The target is a thioesterase domain-containing protein from Hyphomicrobiales: MVTLKKYEMTKAYQIIDEENFLTFCKDTIPSLKDFKLKINVFNESGVEIEYFPKEHHIGKSDKAWTHALFAIADLVSYACVLTRHPTAIPSVTTNMNANFFNTTHVCNVRANAKIQEHNEDFAHLTVDLVTFQGTPIAKITCNYLVVLP

The starting design is a 68-residue minibinder: SKEERAERLFEESEKNKKRGEEIWARLTELVDEDNISNQEIGRIFMEWVYYSKRSIYFLMRGVITLNQ

This is the structural model for those sequences.
Amino acid sequence: MVTLKKYEMTKAYQIIDEENFLTFCKDTIPSLKDFKLKINVFNESGVEIEYFPKEHHIGKSDKAWTHALFAIADLVSYACVLTRHPTAIPSVTTNMNANFFNTTHVCNVRANAKIQEHNEDFAHLTVDLVTFQGTPIAKITCNYLVVLP
Amino acid sequence: SKEERAERLFEESEKNKKRGEEIWARLTELVDEDNISNQEIGRIFMEWVYYSKRSIYFLMRGVITLNQ
């Protein structure tokens, strides 16, 4: 039986946009519920999202947060696809490749995603991760298979 | 009925959501330990991605089904 809560979520998520994106992601991927995120840009030119790690993680080594950086890259890449196709259902079939420019400790991150190429079934994206001071952390490439309704 | 089909899709979404939570919890514990290889971290991370996307996939298929 479809619960009242699920039915109301279904109405809310017919279109995924800047206003509901973070809530949608946290509802569907509860692992992200404790991620502190702020959207700065959400349009067809690209997506910029800031990530604020928990205070007790600040200063830890790169290994302690690399999976979080990849999760952020995946999230901003999906947002970028949604700016073109607000009903897109992502299906990741591929790899995520990272080129790390600097060894940094856990810190606040600004992530910028842009679509390099796409069609109805595929999106190739790049994500630039930098510190709030502008120091490059990584460039991550993402390849998605995308399902349009 | 479309409500019954959507219900099954939402149930499948919940299964994948819970599996993703379990994997992320395991991953978070392992990355705090210096003894795990980057290769194993990457493998477990991609497993988390798989279930996370399935959670979205089945939820959105349920949404589409109810709005037909």

Every structure and binding outcome here is computed rather than measured.

The binder lays two helices, joined by a loop, across the target. On helix 1, Phe10 meets the target's N-terminal helix, Lys17 and Glu21 flank target Pro30, and Trp24 and Leu27 reach target His67. Helix 2 runs back, setting Phe45 against target Phe70, Trp48 against target Ile29 and Met60 against target Phe24, while its Lys53 pairs with target Asp74.

## Trial 1: Positions 63 and 67

Problem: Late in helix 2, binder Val63 touches target Thr10 and Gln14, and binder Asn67 hydrogen-bonds to that glutamine. V63L with N67T: good idea or bad idea?

Solution: Neither, really. Predicted binding holds steady, and the starting design stays. Both new side chains touch target Thr10, and the leucine adds Met9, perhaps offsetting the lost Gln14 contacts.

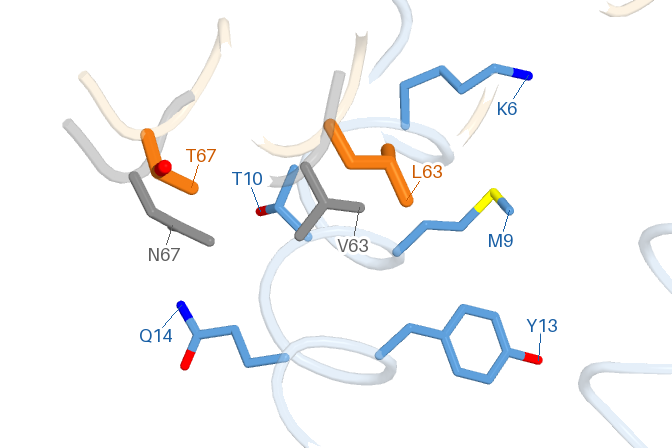
V63L and N67T, with old side chains gray, new ones orange, and target residues including Met9, Thr10 and Gln14 blue. Here and below, any dashes link polar atoms that lie close in one sampled model; the text goes by what most predictions agree on, which may be fewer bonds.

## Trial 2: Positions 17 and 67

Problem: Binder Lys17 bonds to the backbone of target Asp27, close to target Lys6, while binder Asn67 bonds to target Gln14. Is K17Q with N67D a gain, a loss or neutral?

Solution: A predicted gain, and both swaps carry forward. Binder Gln17 bonds to the backbone of target Thr28. Binder Asp67 adds a hydrogen bond to target Tyr7 and a salt bridge to Lys11. Relief of lysine–lysine repulsion, the new charge pair, or both could be responsible.

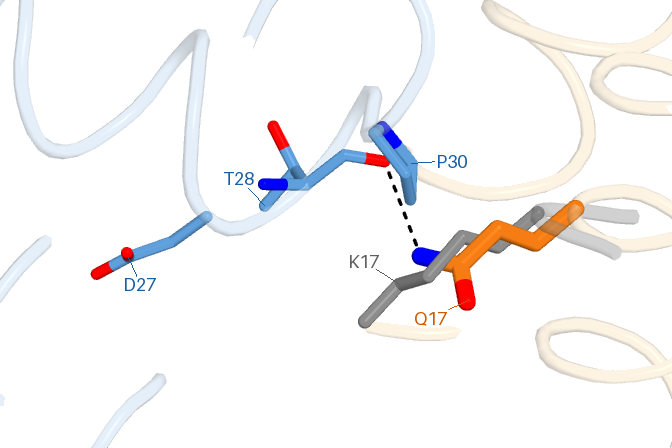
K17Q beside target Asp27, Thr28 and Pro30.

## Trial 3: Positions 10, 38 and 53

Problem: Binder Phe10 rests on target Val2 and Lys6, and binder Asn38 grazes target Lys63 and Thr66. Binder Lys53 pairs with target Asp74 and hydrogen-bonds to Ser91, Thr93 and Tyr144. Where do F10N, N38S and K53N together land relative to the best design so far?

Solution: Below it, by prediction. None of the new residues makes firm contact. Asparagine offers neither lysine's charge and reach nor phenylalanine's broad face, so either loss may matter.

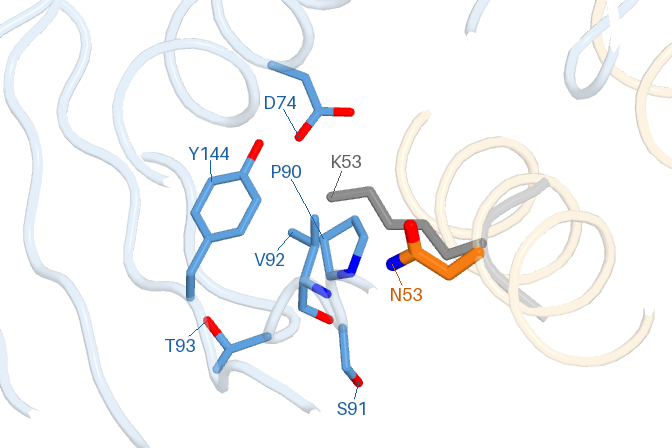
K53N near target Asp74, Ser91, Thr93 and Tyr144.

## Trial 4: Position 60

Problem: On helix 2, binder Met60 lies against target Phe24 and Ile89. Does M60F make this a weaker binder?

Solution: No, a stronger one in the prediction, and the swap is kept. The ring retains both partners and adds target Thr10, Tyr13 and Pro149. It probably fills this largely hydrophobic patch better than slender, flexible methionine.

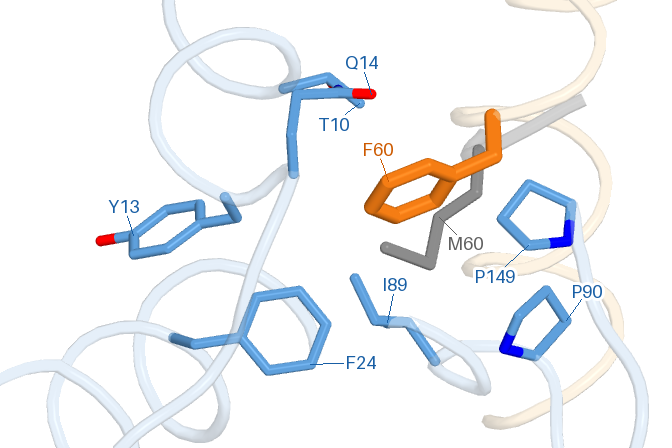
M60F among target Thr10, Tyr13, Phe24, Ile89 and Pro149.

## Trial 5: Positions 14, 59 and 66

Problem: Binder Glu14 grazes target Val2, binder Leu59 meets target Lys6 and Met9, and binder Leu66 meets target Tyr7. Are E14D, L59F and L66Y a good idea?

Solution: A bad idea; predicted binding drops sharply. Yet binder Asp14 gains a salt bridge to target Lys6, binder Phe59 touches target Met9, Tyr13 and Phe24, and binder Tyr66 adds target Val2. These contacts don't explain the drop, though Phe59 might crowd its neighbour Phe60.

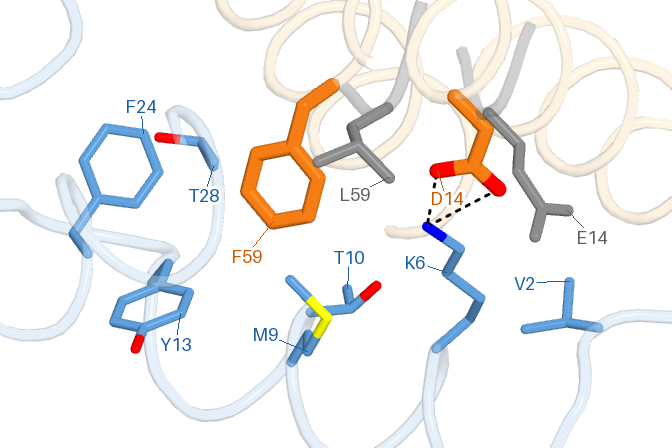
L59F and E14D with target Lys6, Met9, Tyr13 and Phe24.

## Trial 6: Positions 39, 48 and 67

Problem: Binder Gln39 has no lasting partner. Binder Trp48 sits among target Ile29, Ser31, Leu32 and Ala71, and binder Asp67 holds target Tyr7 and Lys11. How would you label Q39E, W48Y and D67N: gain, loss or neutral?

Solution: Neutral, as computed, so none is kept. Binder Tyr48 retains only a hydrogen bond to target Ser31, and the other two make no stable contact. New contacts between helix 1 and target Trp65 may compensate.

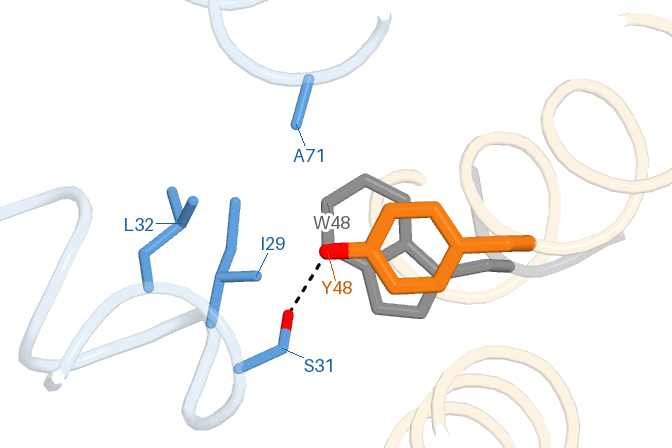
W48Y with target Ile29, Ser31, Leu32 and Ala71.

## Trial 7: Position 49

Problem: Midway along helix 2, binder Val49 only brushes target Asp74 and Thr93. Where does V49H land against the best design so far?

Solution: On par in predicted binding, and it is not adopted. Histidine hydrogen-bonds to target Asp74 and the Thr93 backbone, but the binder loses some packing on target Phe70 and Met96. The changes may cancel.

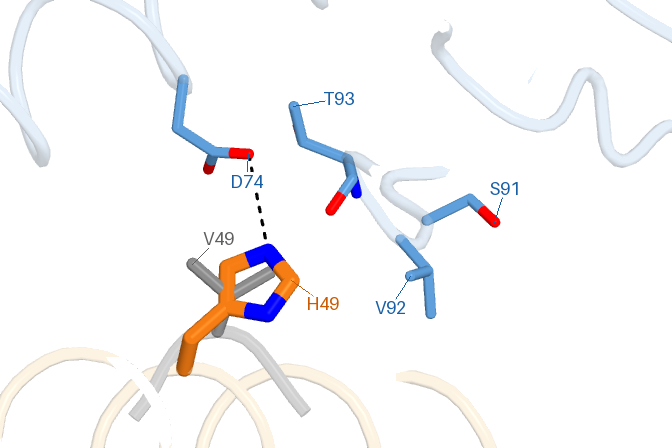
V49H beside target Asp74, Ser91, Val92 and Thr93.

## Trial 8: Position 57

Problem: Binder Tyr57 leans on Pro90 in a target loop. Does Y57F weaken binding?

Solution: No, predicted binding is about unchanged, and tyrosine stays. Phenylalanine meets the same proline, suggesting that the ring makes the contact and the hydroxyl adds little.

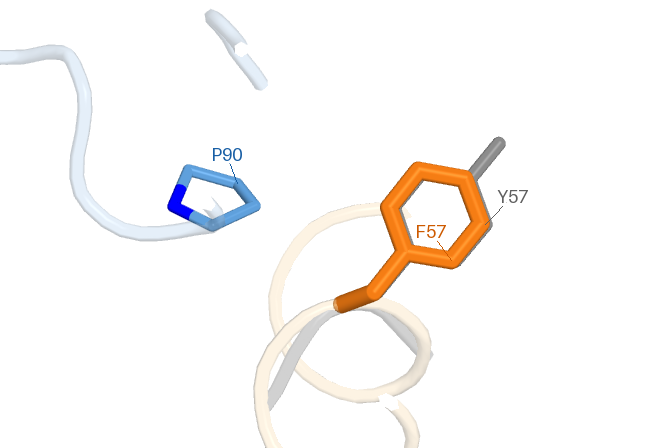
Y57F against target Pro90.

## Trial 9: Position 66

Problem: Near the binder's C-terminus, Leu66 touches target Tyr7. L66F: good idea or bad?

Solution: Neither; modelled binding holds steady, and leucine stays. The ring also touches target Tyr7, and its extra bulk apparently finds nothing more to cover at this edge.

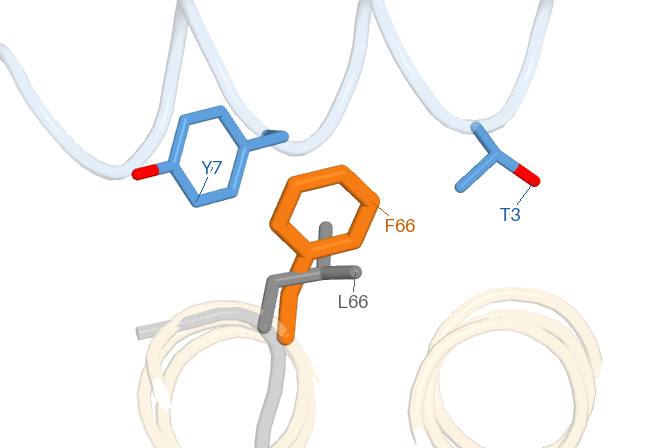
L66F near target Thr3 and Tyr7.

## Trial 10: Position 24

Problem: On helix 1, binder Trp24 contacts target Ser31, Phe35, His67 and Ala71. Is W24Q a gain, a loss or neutral?

Solution: A large predicted loss. Glutamine hydrogen-bonds to target Ser31 but gives up the packing. A polar bond seems a poor substitute for a broad indole spanning two stretches of the target.

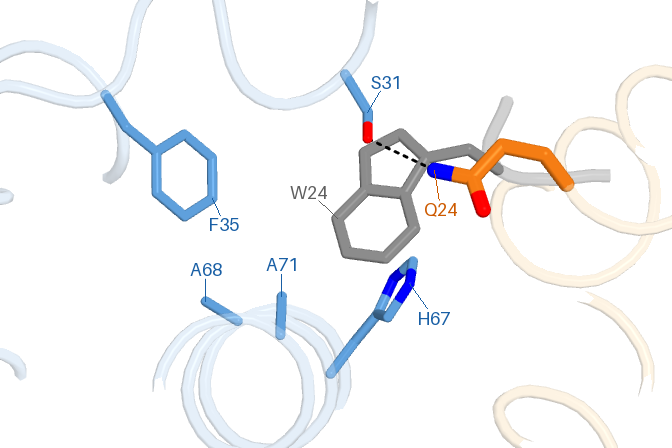
W24Q among target Ser31, Phe35, His67 and Ala71.

## Trial 11: Positions 41 and 56

Problem: Binder Ile41 meets target Thr66, His67 and Phe70, while binder Ile56 meets target Phe24, Thr28, Ile29 and Ile89. Where does I41A with I56V land relative to the best design so far?

Solution: Below it in predicted binding. Both shorter side chains merely skim the target. Looser hydrophobic packing is the likely cost, though we cannot divide it between them.

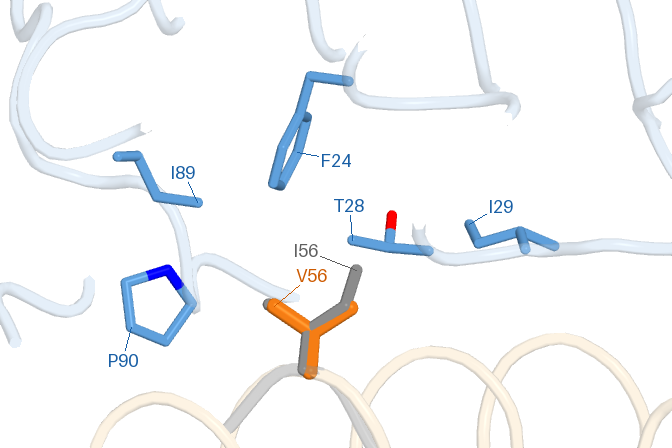
I56V with target Phe24, Thr28, Ile29 and Ile89.

## Trial 12: Positions 31, 34 and 64

Problem: Binder Val31 touches target Ala64 and His67, Asp34 in the binder's loop pairs with target Lys63, and binder Ile64 touches target Pro149. Do V31G, D34G and I64N make a weaker binder?

Solution: No, a stronger one by prediction, and all three carry forward. The new residues hardly reach the target, but binder Thr28 and Asp32 now settle against target Trp65, with Asp32 also meeting target Gly59. The glycines may give the end of helix 1 room to settle, although no swap is tested alone.

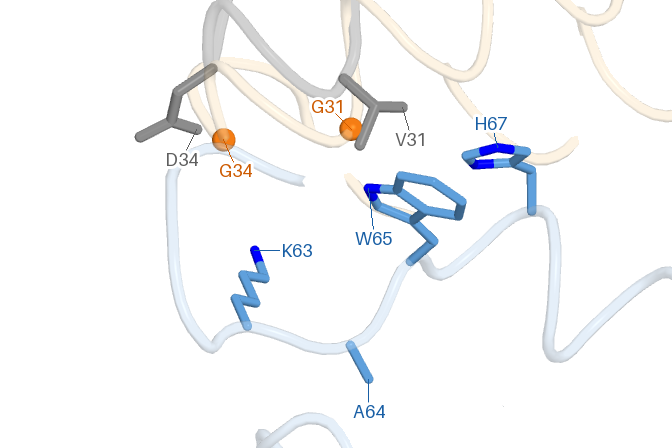
V31G and D34G near target Lys63, Ala64, Trp65 and His67.

## Trial 13: Positions 17 and 24

Problem: Binder Gln17 bonds to the backbone of target Thr28, and binder Trp24 spans target Ser31, Phe35, His67 and Ala71. Q17L with W24L: good idea or bad?

Solution: Bad; predicted binding falls steeply. Binder Leu17 touches target Pro30 but cannot make the hydrogen bond, and binder Leu24 reaches only target His67. Alongside W24Q, this suggests position 24 needs size as well as hydrophobicity, though Q17L may contribute.

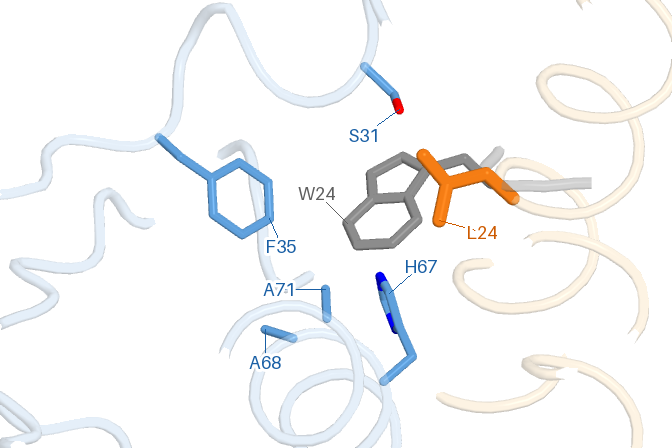
W24L among target Ser31, Phe35, His67 and Ala71.

## Trial 14: Positions 7, 34 and 64

Problem: Binder Glu7, Gly34 and Asn64 lightly brush target Thr3, Lys63 and Pro149, respectively. Would you label E7A, G34P and N64H a gain, a loss or neutral?

Solution: Neutral in the prediction, and none is kept. Alanine and proline retain the faint contacts, while histidine finds no steady partner. These peripheral positions seem tolerant.

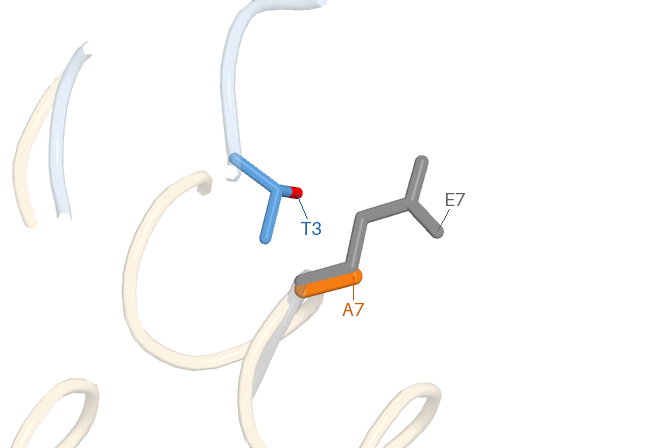
E7A beside target Thr3.

## Trial 15: Positions 27 and 59

Problem: Binder Leu27 rests on target His67, and binder Leu59 on target Lys6 and Met9. Where does L27V with L59E land against the best design so far?

Solution: Far below it, as modelled. Valine still touches target His67 and glutamate bonds to target Thr10, but binder Thr28 loses target Trp65 and His67. Partly burying a charge may be costly, as may valine's shorter reach and poorer fit to a helix.

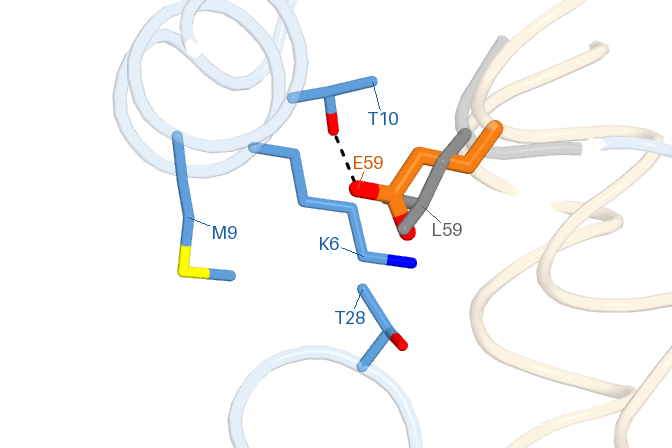
L59E with target Lys6, Met9, Thr10 and Thr28.

## Trial 16: Positions 21 and 66

Problem: Binder Glu21 lies against target Pro30, and binder Leu66 against target Tyr7. Do E21P and L66M weaken binding?

Solution: Yes, predicted binding is much weaker. The binder shifts, neither new residue holds a contact, and binder Gln17 loses target Thr28 and Pro30. Proline, lacking a backbone amide hydrogen, probably distorts helix 1, though an effect of methionine cannot be excluded.

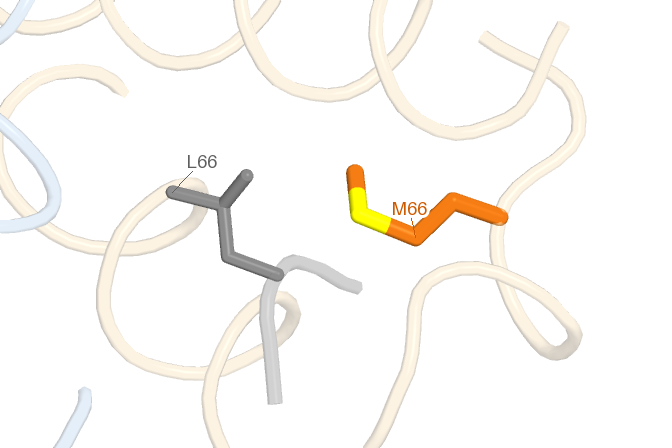
L66M, with the old binder laid onto the new pose and no target residue near enough to draw.

## Trial 17: Positions 21 and 27

Problem: Binder Glu21 and Leu27 touch target Pro30 and His67, respectively. Is E21L with L27K a good idea or a bad one?

Solution: A bad one; computed binding drops heavily. The pose moves, bringing the leucine to target Asp34 and the lysine to the backbone of target Ile58, while contacts with target Trp65 are lost. Either swap could favor this displaced arrangement.

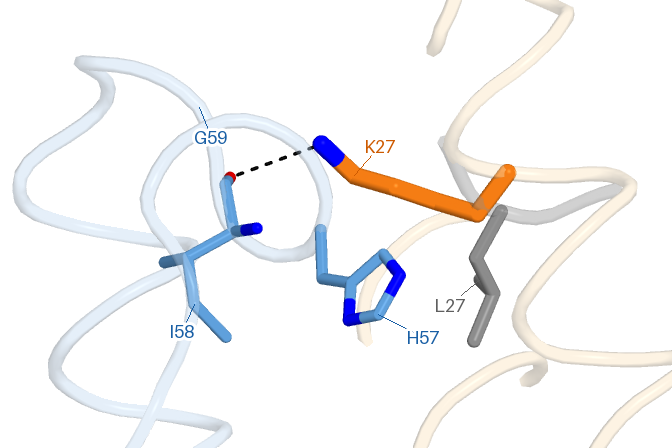
L27K near target His57, Ile58 and Gly59, with the old binder laid onto the new pose.

## Trial 18: Positions 14 and 45

Problem: Binder Glu14 skims target Val2 and Lys6, and binder Phe45 covers target Phe70, Ala71 and Met96. Is E14R with F45L a gain, a loss or neutral?

Solution: Neutral by prediction, so neither is adopted. Arginine makes no lasting contact, while leucine retains target Phe70 and Ala71. A smaller hydrophobic side chain appears adequate here.

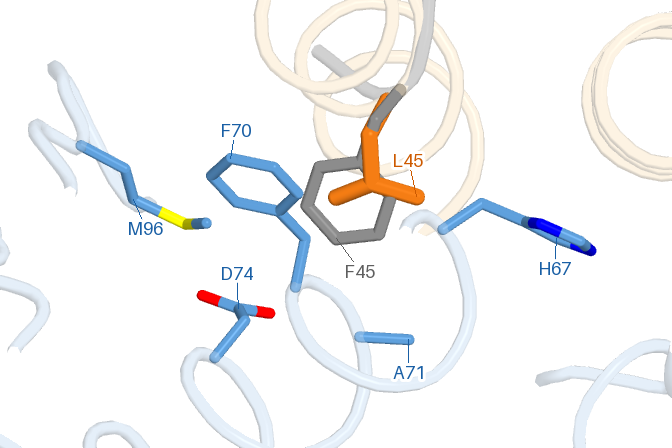
F45L with target Phe70, Ala71 and Met96.

## Trial 19: Positions 17 and 21

Problem: Binder Gln17 and Glu21 flank target Pro30, and the glutamine bonds to the backbone of target Thr28. Where does Q17E with E21Q land relative to the best design so far?

Solution: On par in predicted binding, and the pair is not kept. Both residues still touch target Pro30. The backbone bond disappears, suggesting it is dispensable.

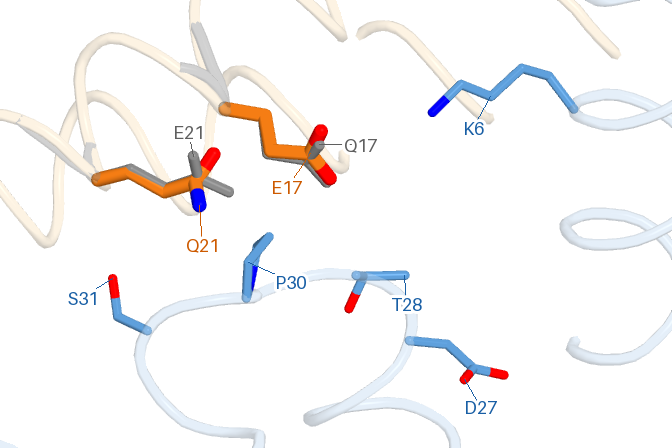
Q17E and E21Q near target Lys6, Thr28 and Pro30.

## What the predictions favor

The overall best design carries K17Q, V31G, D34G, M60F, I64N and N67D: SKEERAERLFEESEKNQKRGEEIWARLTELGDEGNISNQEIGRIFMEWVYYSKRSIYFLFRGVNTLDQ

It is predicted to bind far better than the starting design, with a confidently modelled interface.

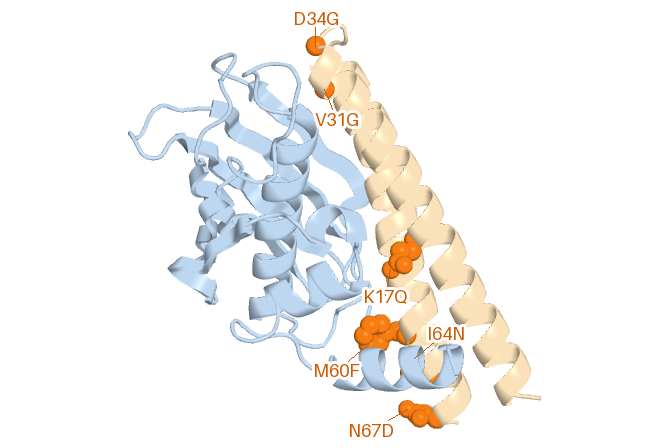
The whole final complex, with the target pale blue, the binder pale orange, and side chains that differ from the start as orange spheres.

The clearest preferences are for two aromatic binder residues, each tested by a single swap: Trp24 against target Ser31, Phe35, His67 and Ala71, and Phe60 against target Thr10, Phe24, Ile89 and Pro149. Grouped swaps suggest keeping the binder's aliphatic Leu27, Ile41, Ile56 and Leu59, its Phe10, and its Lys53 opposite target Asp74. Binder Phe45 and Trp48 also pack centrally, though leucine and tyrosine, respectively, are tolerated in the combinations tried.

Around this core, the predictions favor glutamine at binder position 17, with glutamate also tolerated, plausibly because neither repels target Lys6. They also favor the combination containing binder Gly31 and Gly34, in which helix 1 meets target Trp65. Binder Asp67 complements target Lys11 but may not be essential.

The predictions argue against shrinking binder Trp24 and, less directly, against proline within helix 1, trimming the isoleucines, or putting charge or a different shape at positions 27 and 59. Above all, they favor side chains that fit the target's hydrophobic patches, since a new hydrogen bond often fails to make up for lost packing.